# Reading the interface between a nanobody and a DUF1659 protein

The starting design is a 125-residue nanobody, modelled with its CDR3 loop lying against a DUF1659 domain-containing protein from Lentilactobacillus.

Target sequence: MSNRAWMKSNVTYTFVGEGHEKGVKHSFAHIAQNVSADQIVDFAGVLKELTGDRVIDATIATTDHVGVE

Starting design: QVQLQESGGGLVQPGGSLRLSCAASGLTSSIPAVGWFRQAPGKEREFVAMIRWGGSITDYADSVKGRFTISRDNGKNTVYLQMDSLKPEDTAVYYCAAGLYLPGFLAQEELYTSWGQGTQVTVSS

The two are predicted to dock like this:
């Protein structure tokens, strides 16, 4: 029987500000399983306060492990 | 202002135990999380464990679950990290940090706005 289990999640934010008006991306590993969009937006707020940049986009990538035996 | 001071680091053999302490002052309800991070030579600093004051909420990195226990002293603003079954890969400078509680992102250094100076833990035969 195959089994599919969460392994890891990363969130990538796109920042816009002085010196990078076209946008730069920064990824954060070790995000918990099943984070909500609201939680991703809340962390973007923390990043805005720390950097002074606007966060204009966020994407989440999730990797699952699939048991094949 | 939040101030943090670690103590209890040292040299220990594999399989041994250490208890780290973090004396905290200036914690507020808006800064309810206290955690431990560690940085091994040549590596990025990584999350170890956290506790939210005012409750029993804790979280641990997978690499330390079952071996490390975070706790607090109800009579003092002191947080402890009990480290059992220590391995050479646990060798690092351990930092106490205080910050925001944001579920899902507790391993992110950016949540932690105040940091101690660190205490060295060395696990070697």
């Amino acid at each position: 029987m195959s089994n599919r289990a969460w392994m890891k999640s990363n969130v990538t934010y796109t920042f816009v500000g002085e010196g990078h008006e076209k946008g730069v991306k920064h990824s954060f590993a070790h995000i918990a399983q099943n984070v909500s969009a609201d939680q991703i937006v809340d962390f973007a707020g923390v990043l805005k306060e720390l950097t002074g940049d606007r966060v204009i986009d966020a994407t989440i990538a999730t990797t699952d492990h699939v048991g094949v035996e | 202002q939040v101030q943090l001071q670690e103590s209890g680091g040292g040299l220990v053999q594999p399989g041994g135990s250490l208890r780290l302490s973090c004396a905290a002052s200036g914690l507020t309800s808006s800064i309810p999380a206290v955690g431990w991070f560690r940085q091994a030579p040549g590596k990025e600093r990584e999350f170890v464990a956290m506790i939210r004051w005012g409750g029993s909420i804790t979280d641990y990195a997978d690499s330390v679950k079952g071996r490390f226990t975070i706790s607090r002293d109800n009579g003092k603003n002191t947080v402890y990290l009990q480290m059992d079954s220590l391995k050479p890969e646990d060798t690092a400078v351990y930092y106490c940090a205080a910050g925001l509680y944001l579920p899902g992102f507790l391993a992110q250094e950016e949540l932690y706005t105040s940091w101690g100076q660190g205490t060295q833990v060395t696990v070697s035969s």

Numbering is sequential along each chain, with no antibody scheme, so residues numbered 100 and above are always the binder's. Nothing is measured in a lab: every structure and every outcome is a computed prediction.

The target offers a helix (Gln39 to Leu50 at this site), a loop (Ala29 to Val35) and the strand residue Phe28. The binder's Leu102, Phe105, Gln108, Glu110 and Leu111 surround the helix's Phe43, while Pro103, Gly104 and Gln108 form hydrogen bonds to the target. Each round is compared with the baseline, the best design so far, which is initially the starting design.

## Round 1: F105Y

Is the predicted effect of F105Y on affinity positive, negative or null?

Result: Strongly negative. Phe105 nestles among the target's Ile31, Gln39, Ile40 and Phe43, but the tyrosine variant cannot be placed reliably. The added hydroxyl probably lacks room or a partner in this mostly nonpolar pocket.

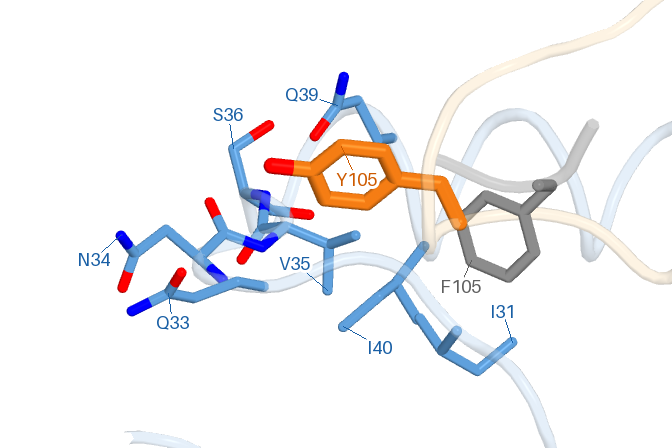
F105Y overlaid on the baseline pose near Ile31, Gln39 and Ile40, with the old side chain gray, the new one orange and target residues blue. These views use one predicted model apiece and draw its polar contacts as dashes; some don't hold up in repeat predictions, and the text doesn't count them.

## Round 2: L111F

Is the L111F variant predicted to bind worse than the baseline?

Result: Yes, far worse. Leu111 rests against Phe43 and Val46 on the target helix, and phenylalanine leaves the binding mode uncertain. Both side chains are hydrophobic, so the ring's size or shape is the likely problem.

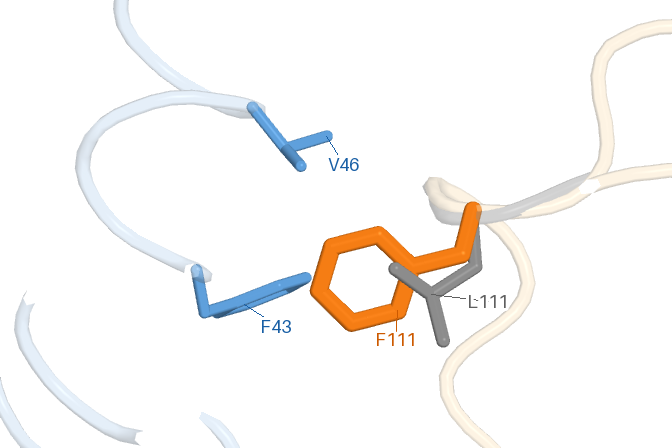
L111F overlaid on the baseline pose beside target Phe43 and Val46.

## Round 3: L100S, G104W, Q108L and E110Y

True or false: with L100S, G104W, Q108L and E110Y, predicted binding falls below the baseline.

Result: True, by a wide margin. Leu100 only grazes the target's Val46, but Gly104 hydrogen-bonds to the backbone of Ala32, Gln108 to that of Ala29, and Glu110 lies along Phe43, Leu47 and Leu50. No dependable complex emerges, and the loss cannot be assigned to one substitution.

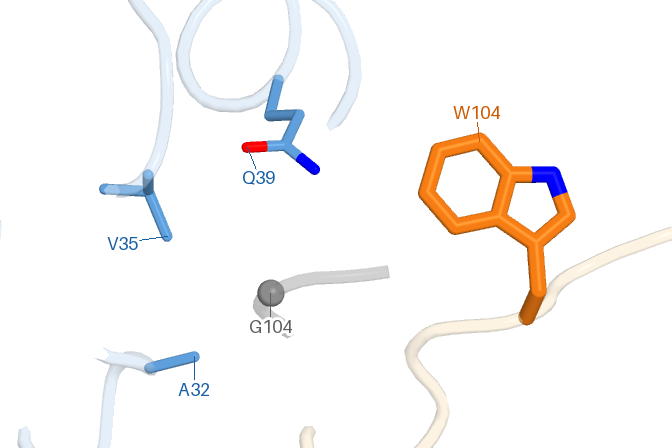
G104W overlaid on the baseline pose near target Ala32, Val35 and Gln39.

## Round 4: P103Y

Would swapping the baseline for the P103Y variant improve predicted binding?

Result: No, it is a lateral change. Pro103 hydrogen-bonds through its backbone to the target's Gln39. Tyrosine instead leans on Ala32 and Gln39 and bonds to the backbone of Gln33, while the binder's Leu102 gains contact with Gln39. Gains and losses may cancel, and the baseline stays.

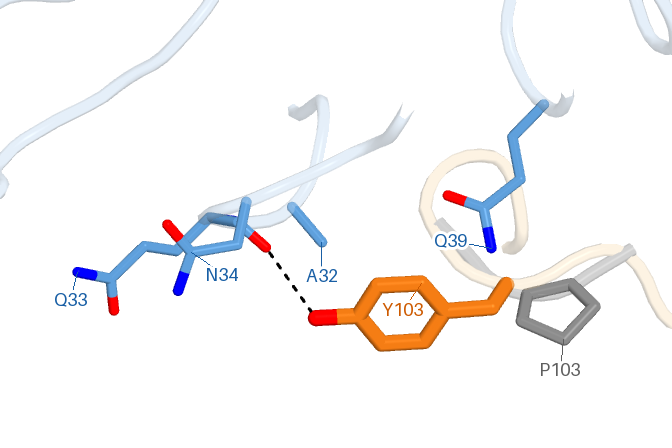
P103Y beside target Ala32, Gln33, Asn34 and Gln39.

## Round 5: A107S

With A107S, would you expect a stronger or weaker binder?

Result: Much weaker, in the prediction. Ala107 merely brushes the target's His30, yet the serine variant has no trustworthy placement. So faint a contact does not explain so large a loss.

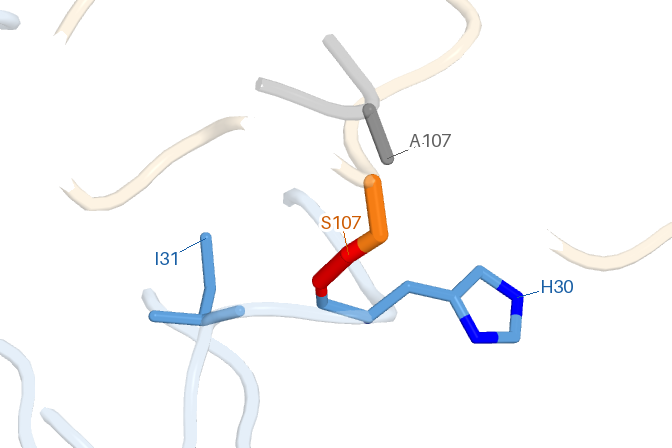
A107S near target His30 and Ile31.

## Round 6: Q108W

Does Q108W reduce the binder's predicted affinity?

Result: Yes, it seems to fall sharply. Gln108 fits against the target's Phe28, Ile31 and Phe43 while hydrogen-bonding to the Ala29 backbone. With tryptophan the pose is unresolved, perhaps because a rigid indole cannot reproduce both the fit and the bond.

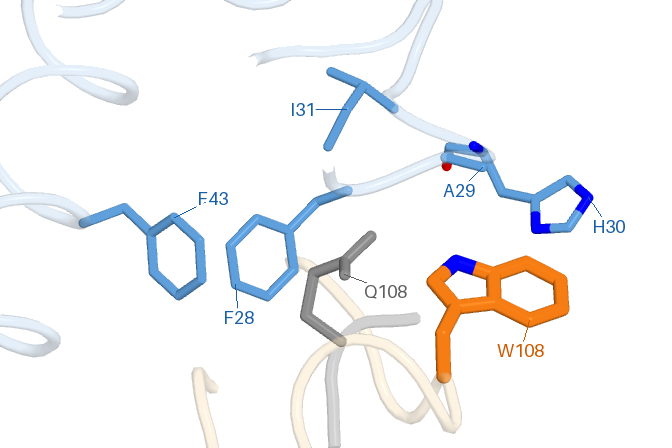
Q108W among target Phe28, Ala29, Ile31 and Phe43.

## Round 7: L102W

Is the computed effect of L102W on affinity positive, negative or null?

Result: Negative, and large. Leu102 sits against the target's Asp42 and Phe43, whereas the tryptophan variant finds no clear way to dock. The space beside the helix may be too tight for a double ring.

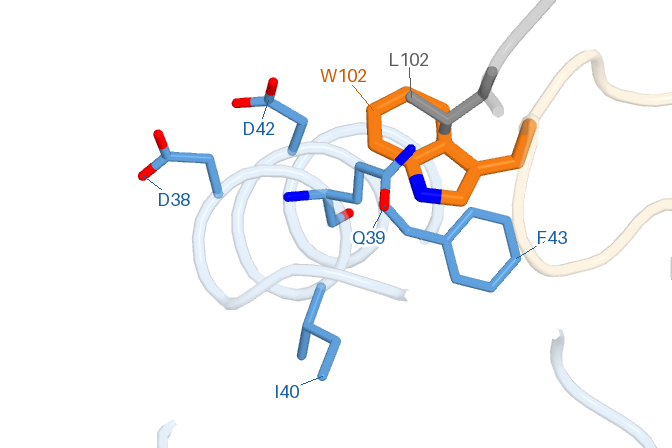
L102W beside target Gln39, Asp42 and Phe43.

## Round 8: F105R

Is the F105R variant expected to bind worse than the baseline?

Result: Yes, much worse. Arginine replaces the ring that fills the target pocket at Ile31, Ile40 and Phe43, and no credible arrangement results. Burying a charge is costly, and together with round 1 this suggests that the pocket disfavors polar groups.

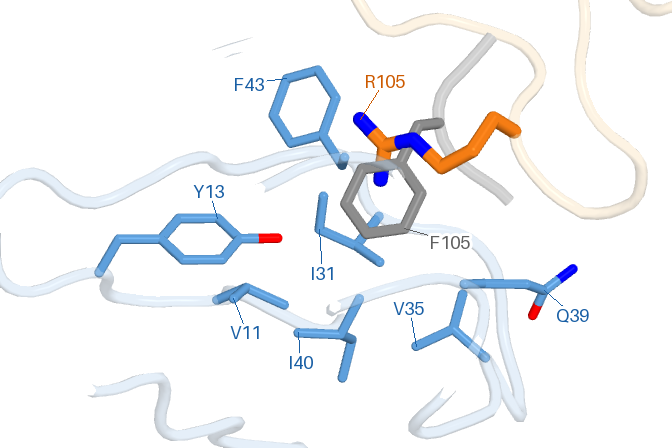
F105R overlaid on the baseline pose near target Tyr13, Ile31, Ile40 and Phe43.

## Round 9: L102Y, G104S, F105Y and E110P

True or false: with L102Y, G104S, F105Y and E110P, the binder is no longer predicted to match the baseline.

Result: True, it falls far short. All four original residues contact the target, and the variant's position is uncertain. F105Y is damaging alone and could be enough, so the other three cannot be judged.

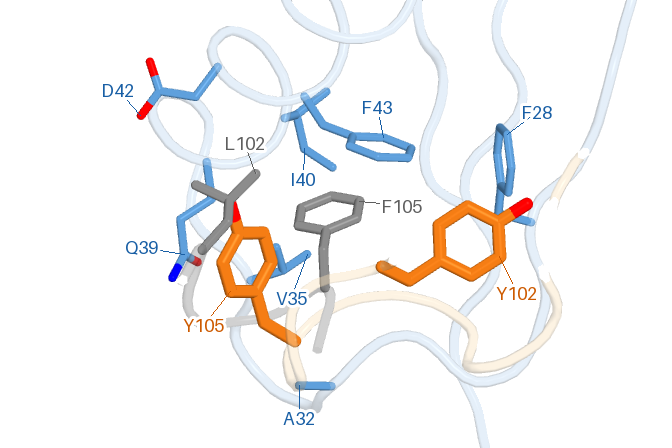
F105Y and L102Y near target Gln39, Ile40, Asp42 and Phe43.

## Round 10: L102A

Would replacing the baseline with the L102A variant improve modelled binding?

Result: No, it is a major setback. Alanine removes most of the side chain that meets the target's Asp42 and Phe43, and the complex becomes ill-defined. With tryptophan also disfavored, the site appears to need intermediate bulk.

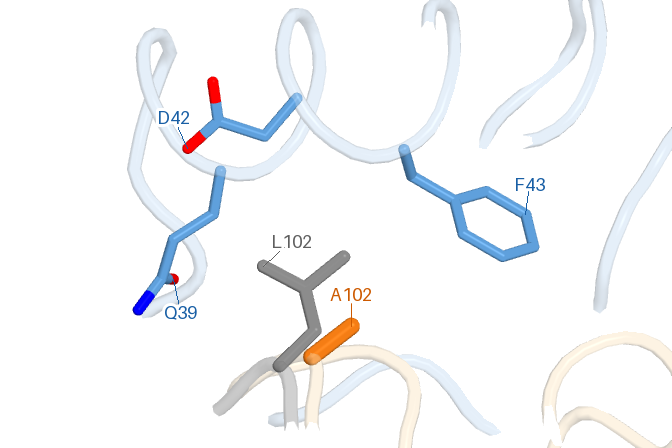
L102A beside target Gln39, Asp42 and Phe43.

## Round 11: G104L

Does G104L give a stronger or weaker predicted binder?

Result: Far weaker. Gly104 forms a backbone-to-backbone hydrogen bond with the target's Ala32, and the leucine variant has no reliable pose. Glycine may permit a close approach or a backbone turn that a side chain obstructs.

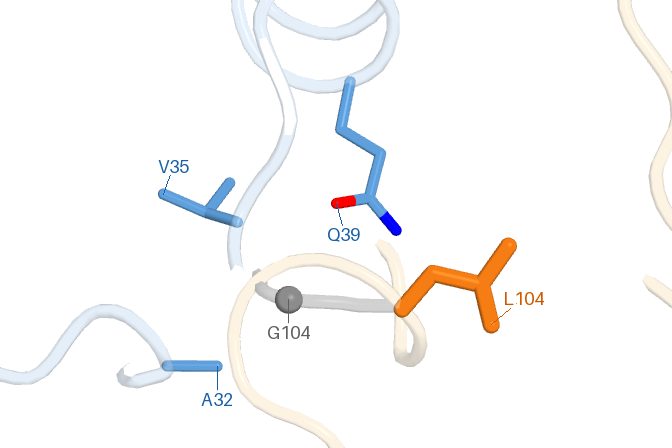
G104L near target Ala32, Val35 and Gln39.

## Round 12: Q108N

Does Q108N lower the computed affinity?

Result: Yes, it appears to drop steeply. Asparagine keeps the amide but is one carbon shorter, and no convincing complex forms in the model. It may be unable to reach the target's Ala29 backbone while covering Phe28 and Phe43.

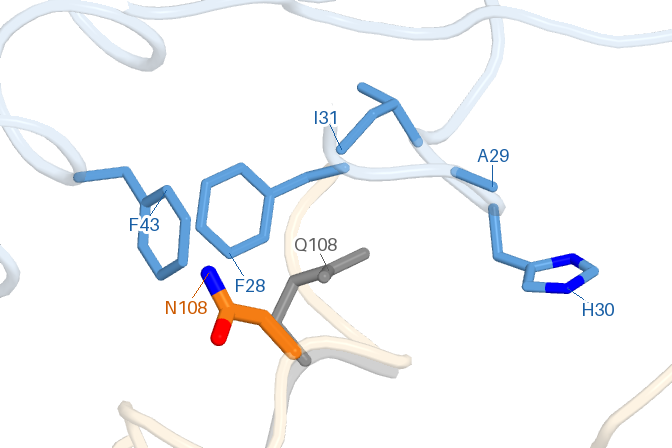
Q108N overlaid on the baseline pose near target Phe28, Ala29, Ile31 and Phe43.

## Round 13: P103N

Is the modelled effect of P103N on affinity positive, negative or null?

Result: Negative, though less severe than the earlier losses. Pro103 bonds to the target's Gln39, while the asparagine variant cannot be positioned with confidence. Asparagine may give up proline's rigidity without supplying the broad contact surface of tyrosine.

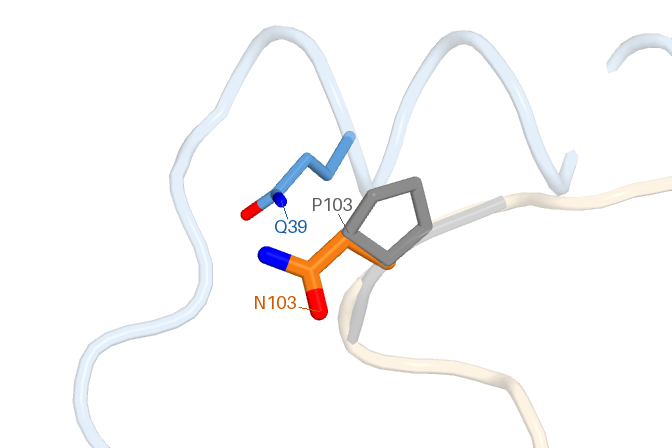
P103N beside target Gln39.

## Round 14: L102I

Is the L102I variant predicted to bind worse than the baseline?

Result: No, it is better. Isoleucine keeps the contacts with the target's Asp42 and Phe43 and adds Gln39, although Pro103 loses its hydrogen bond to that residue. Branching nearer the backbone probably fits the helix better at the same size. L102I enters the baseline.

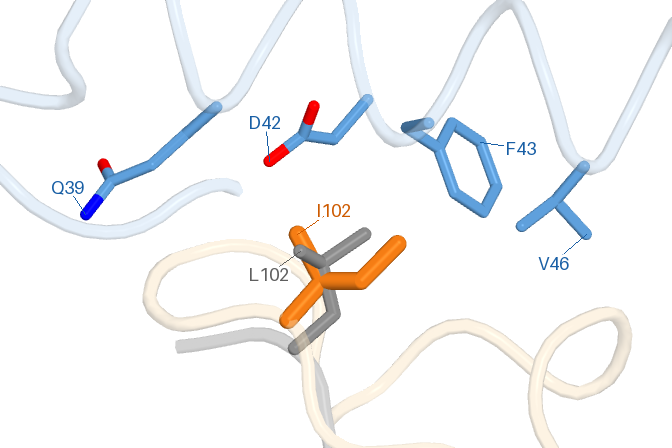
L102I beside target Gln39, Asp42, Phe43 and Val46.

## Round 15: P103Y with Ile102 in place

True or false: with P103Y, predicted binding drops below the new baseline.

Result: False, it improves. Pro103 now only skims the target's Val35 and Gln39, whereas tyrosine lies against Ala32 and Gln39 and hydrogen-bonds to the Gln33 backbone. The same substitution is neutral in round 4, possibly because proline there still has a hydrogen bond to lose. P103Y is carried forward.

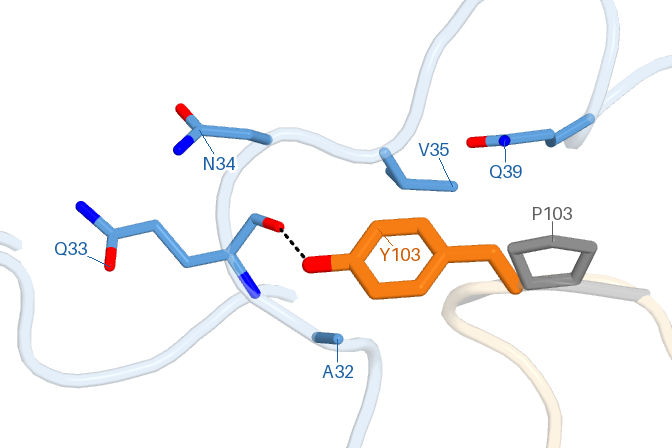
P103Y beside target Ala32, Gln33, Val35 and Gln39.

## Round 16: P32T, I57S, L100M and L106G

Would adopting P32T, I57S, L100M and L106G improve predicted binding?

Result: Yes, it is an improvement. Binder positions 32 (CDR1), 57 (CDR2) and 106 (CDR3) make no consistent target contact before or after, and Met100, like leucine, just grazes the target's Val46. Leu111 firms up against Val46, while Tyr103 loses contact with the target's Ala32.

These small shifts do not clearly explain the gain. Altered loop shape is possible, but no substitution can be credited alone. All four join the baseline.

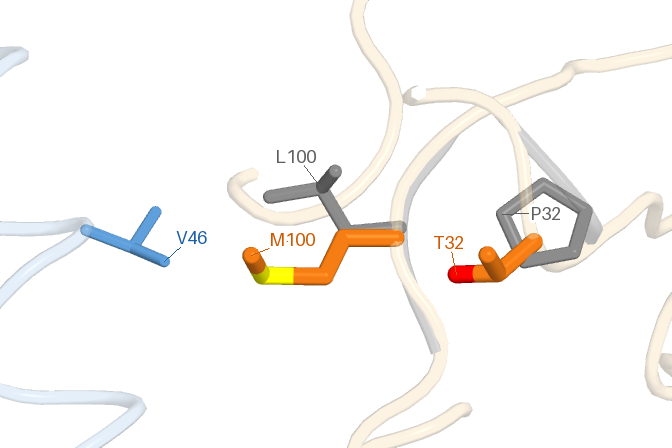
L100M and P32T, shown with target Val46.

## Round 17: I102A

Would you expect I102A to make a stronger or weaker binder?

Result: Much weaker, as modelled. Ile102 touches the target's Gln39, Asp42 and Phe43, but alanine keeps only Phe43. Tyr103 also loses its Gln33 bond and Val35 contact, and Phe105 loses Gln39. New contacts from Met100 to the target's Val46, Glu49 and Leu50 do not compensate, which suggests that Ile102 helps seat its neighbors.

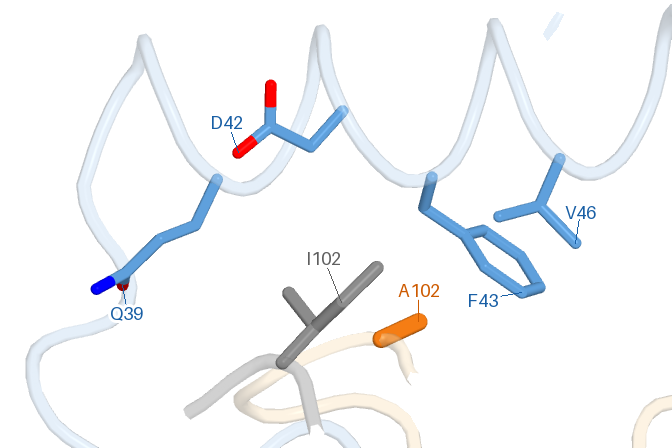
I102A beside target Gln39, Asp42, Phe43 and Val46.

## Round 18: M100P, I102L, Y103P and G104Y

Do M100P, I102L, Y103P and G104Y together reduce predicted affinity?

Result: Yes, it seems to fall greatly, and the pose is uncertain. The set reverses the gains at 102 and 103, puts proline near the target's Val46 and adds a ring where Gly104 meets Ala32. That ring is a plausible contributor given round 11, but it is not isolated.

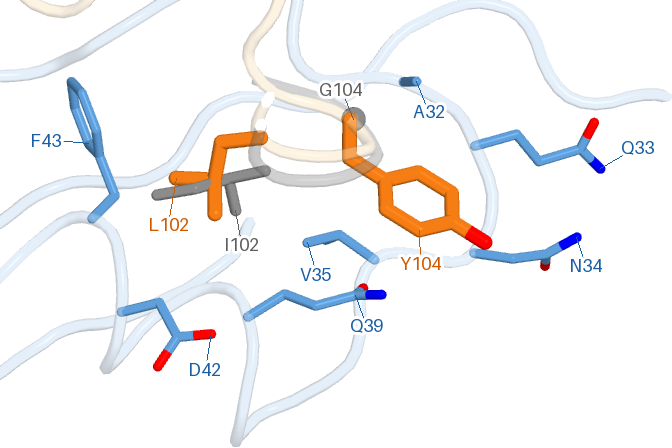
G104Y and I102L near target Ala32, Gln39, Asp42 and Phe43.

## Round 19: Y101F, Y103F, G104Y and E110L

Is the predicted effect of Y101F, Y103F, G104Y and E110L positive, negative or null?

Result: Strongly negative, with no dependable pose. Tyr101 has no regular target contact, but Y103F removes the hydroxyl that probably bonds to the target's Gln33. Gly104 is again replaced, as is Glu110 beside Leu47 and Leu50. Their shares of the loss are unknown, and the baseline stays.

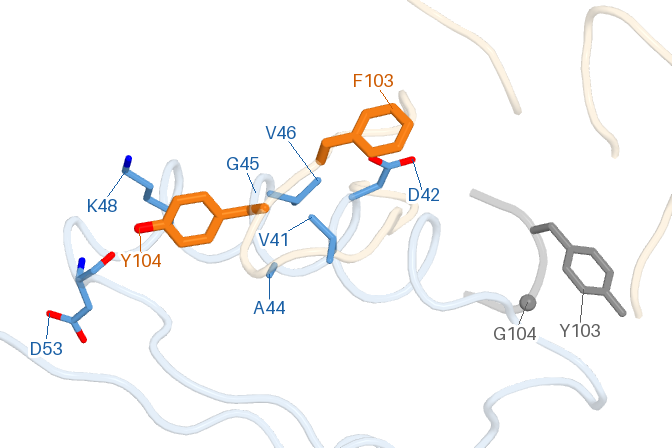
Y103F and G104Y overlaid on the baseline pose, with target Asp42, Val46 and Lys48 among the residues drawn.

## What this target wants from a binder

The best design is the one from round 16, carrying P32T, I57S, L100M, L102I, P103Y and L106G. It is predicted to bind far better than the starting design, with a confidently modelled interface.

Final design: QVQLQESGGGLVQPGGSLRLSCAASGLTSSITAVGWFRQAPGKEREFVAMIRWGGSSTDYADSVKGRFTISRDNGKNTVYLQMDSLKPEDTAVYYCAAGMYIYGFGAQEELYTSWGQGTQVTVSS

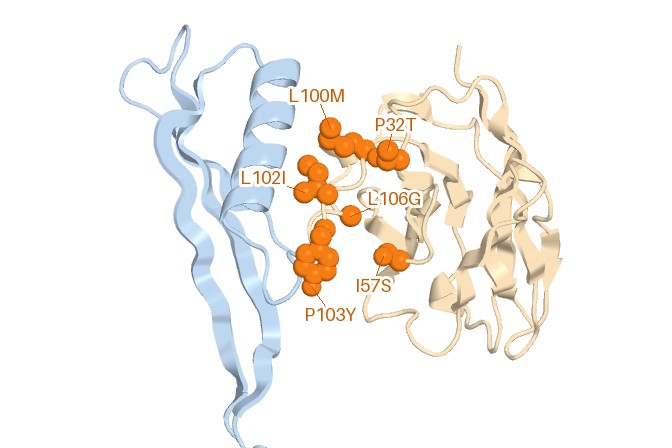
The final complex, with the target pale blue, the binder pale orange and side chains that differ from the start as orange spheres.

The predictions favor a closely fitted CDR3 around the target's Phe43. Position 102 prefers a medium, branched side chain, best met by isoleucine. Phe105 suits the pocket formed by Ile31, Val35, Gln39, Ile40 and Phe43, and Leu111 suits the helix at Val46. Glu110 also lies along the helix, but is never varied alone.

At the target loop, the predictions favor three hydrogen bonds to the backbone: Tyr103 to Gln33, Gly104 to Ala32 and Gln108 to Ala29. Tyrosine's advantage appears only alongside Ile102.

They disfavor polar groups at 105, alanine or tryptophan at 102, asparagine at 103, added bulk at 104 or 111, a shorter or bulkier residue at 108, and serine at 107. Even conservative substitutions can be costly, so shape and reach seem to matter here as much as chemical class.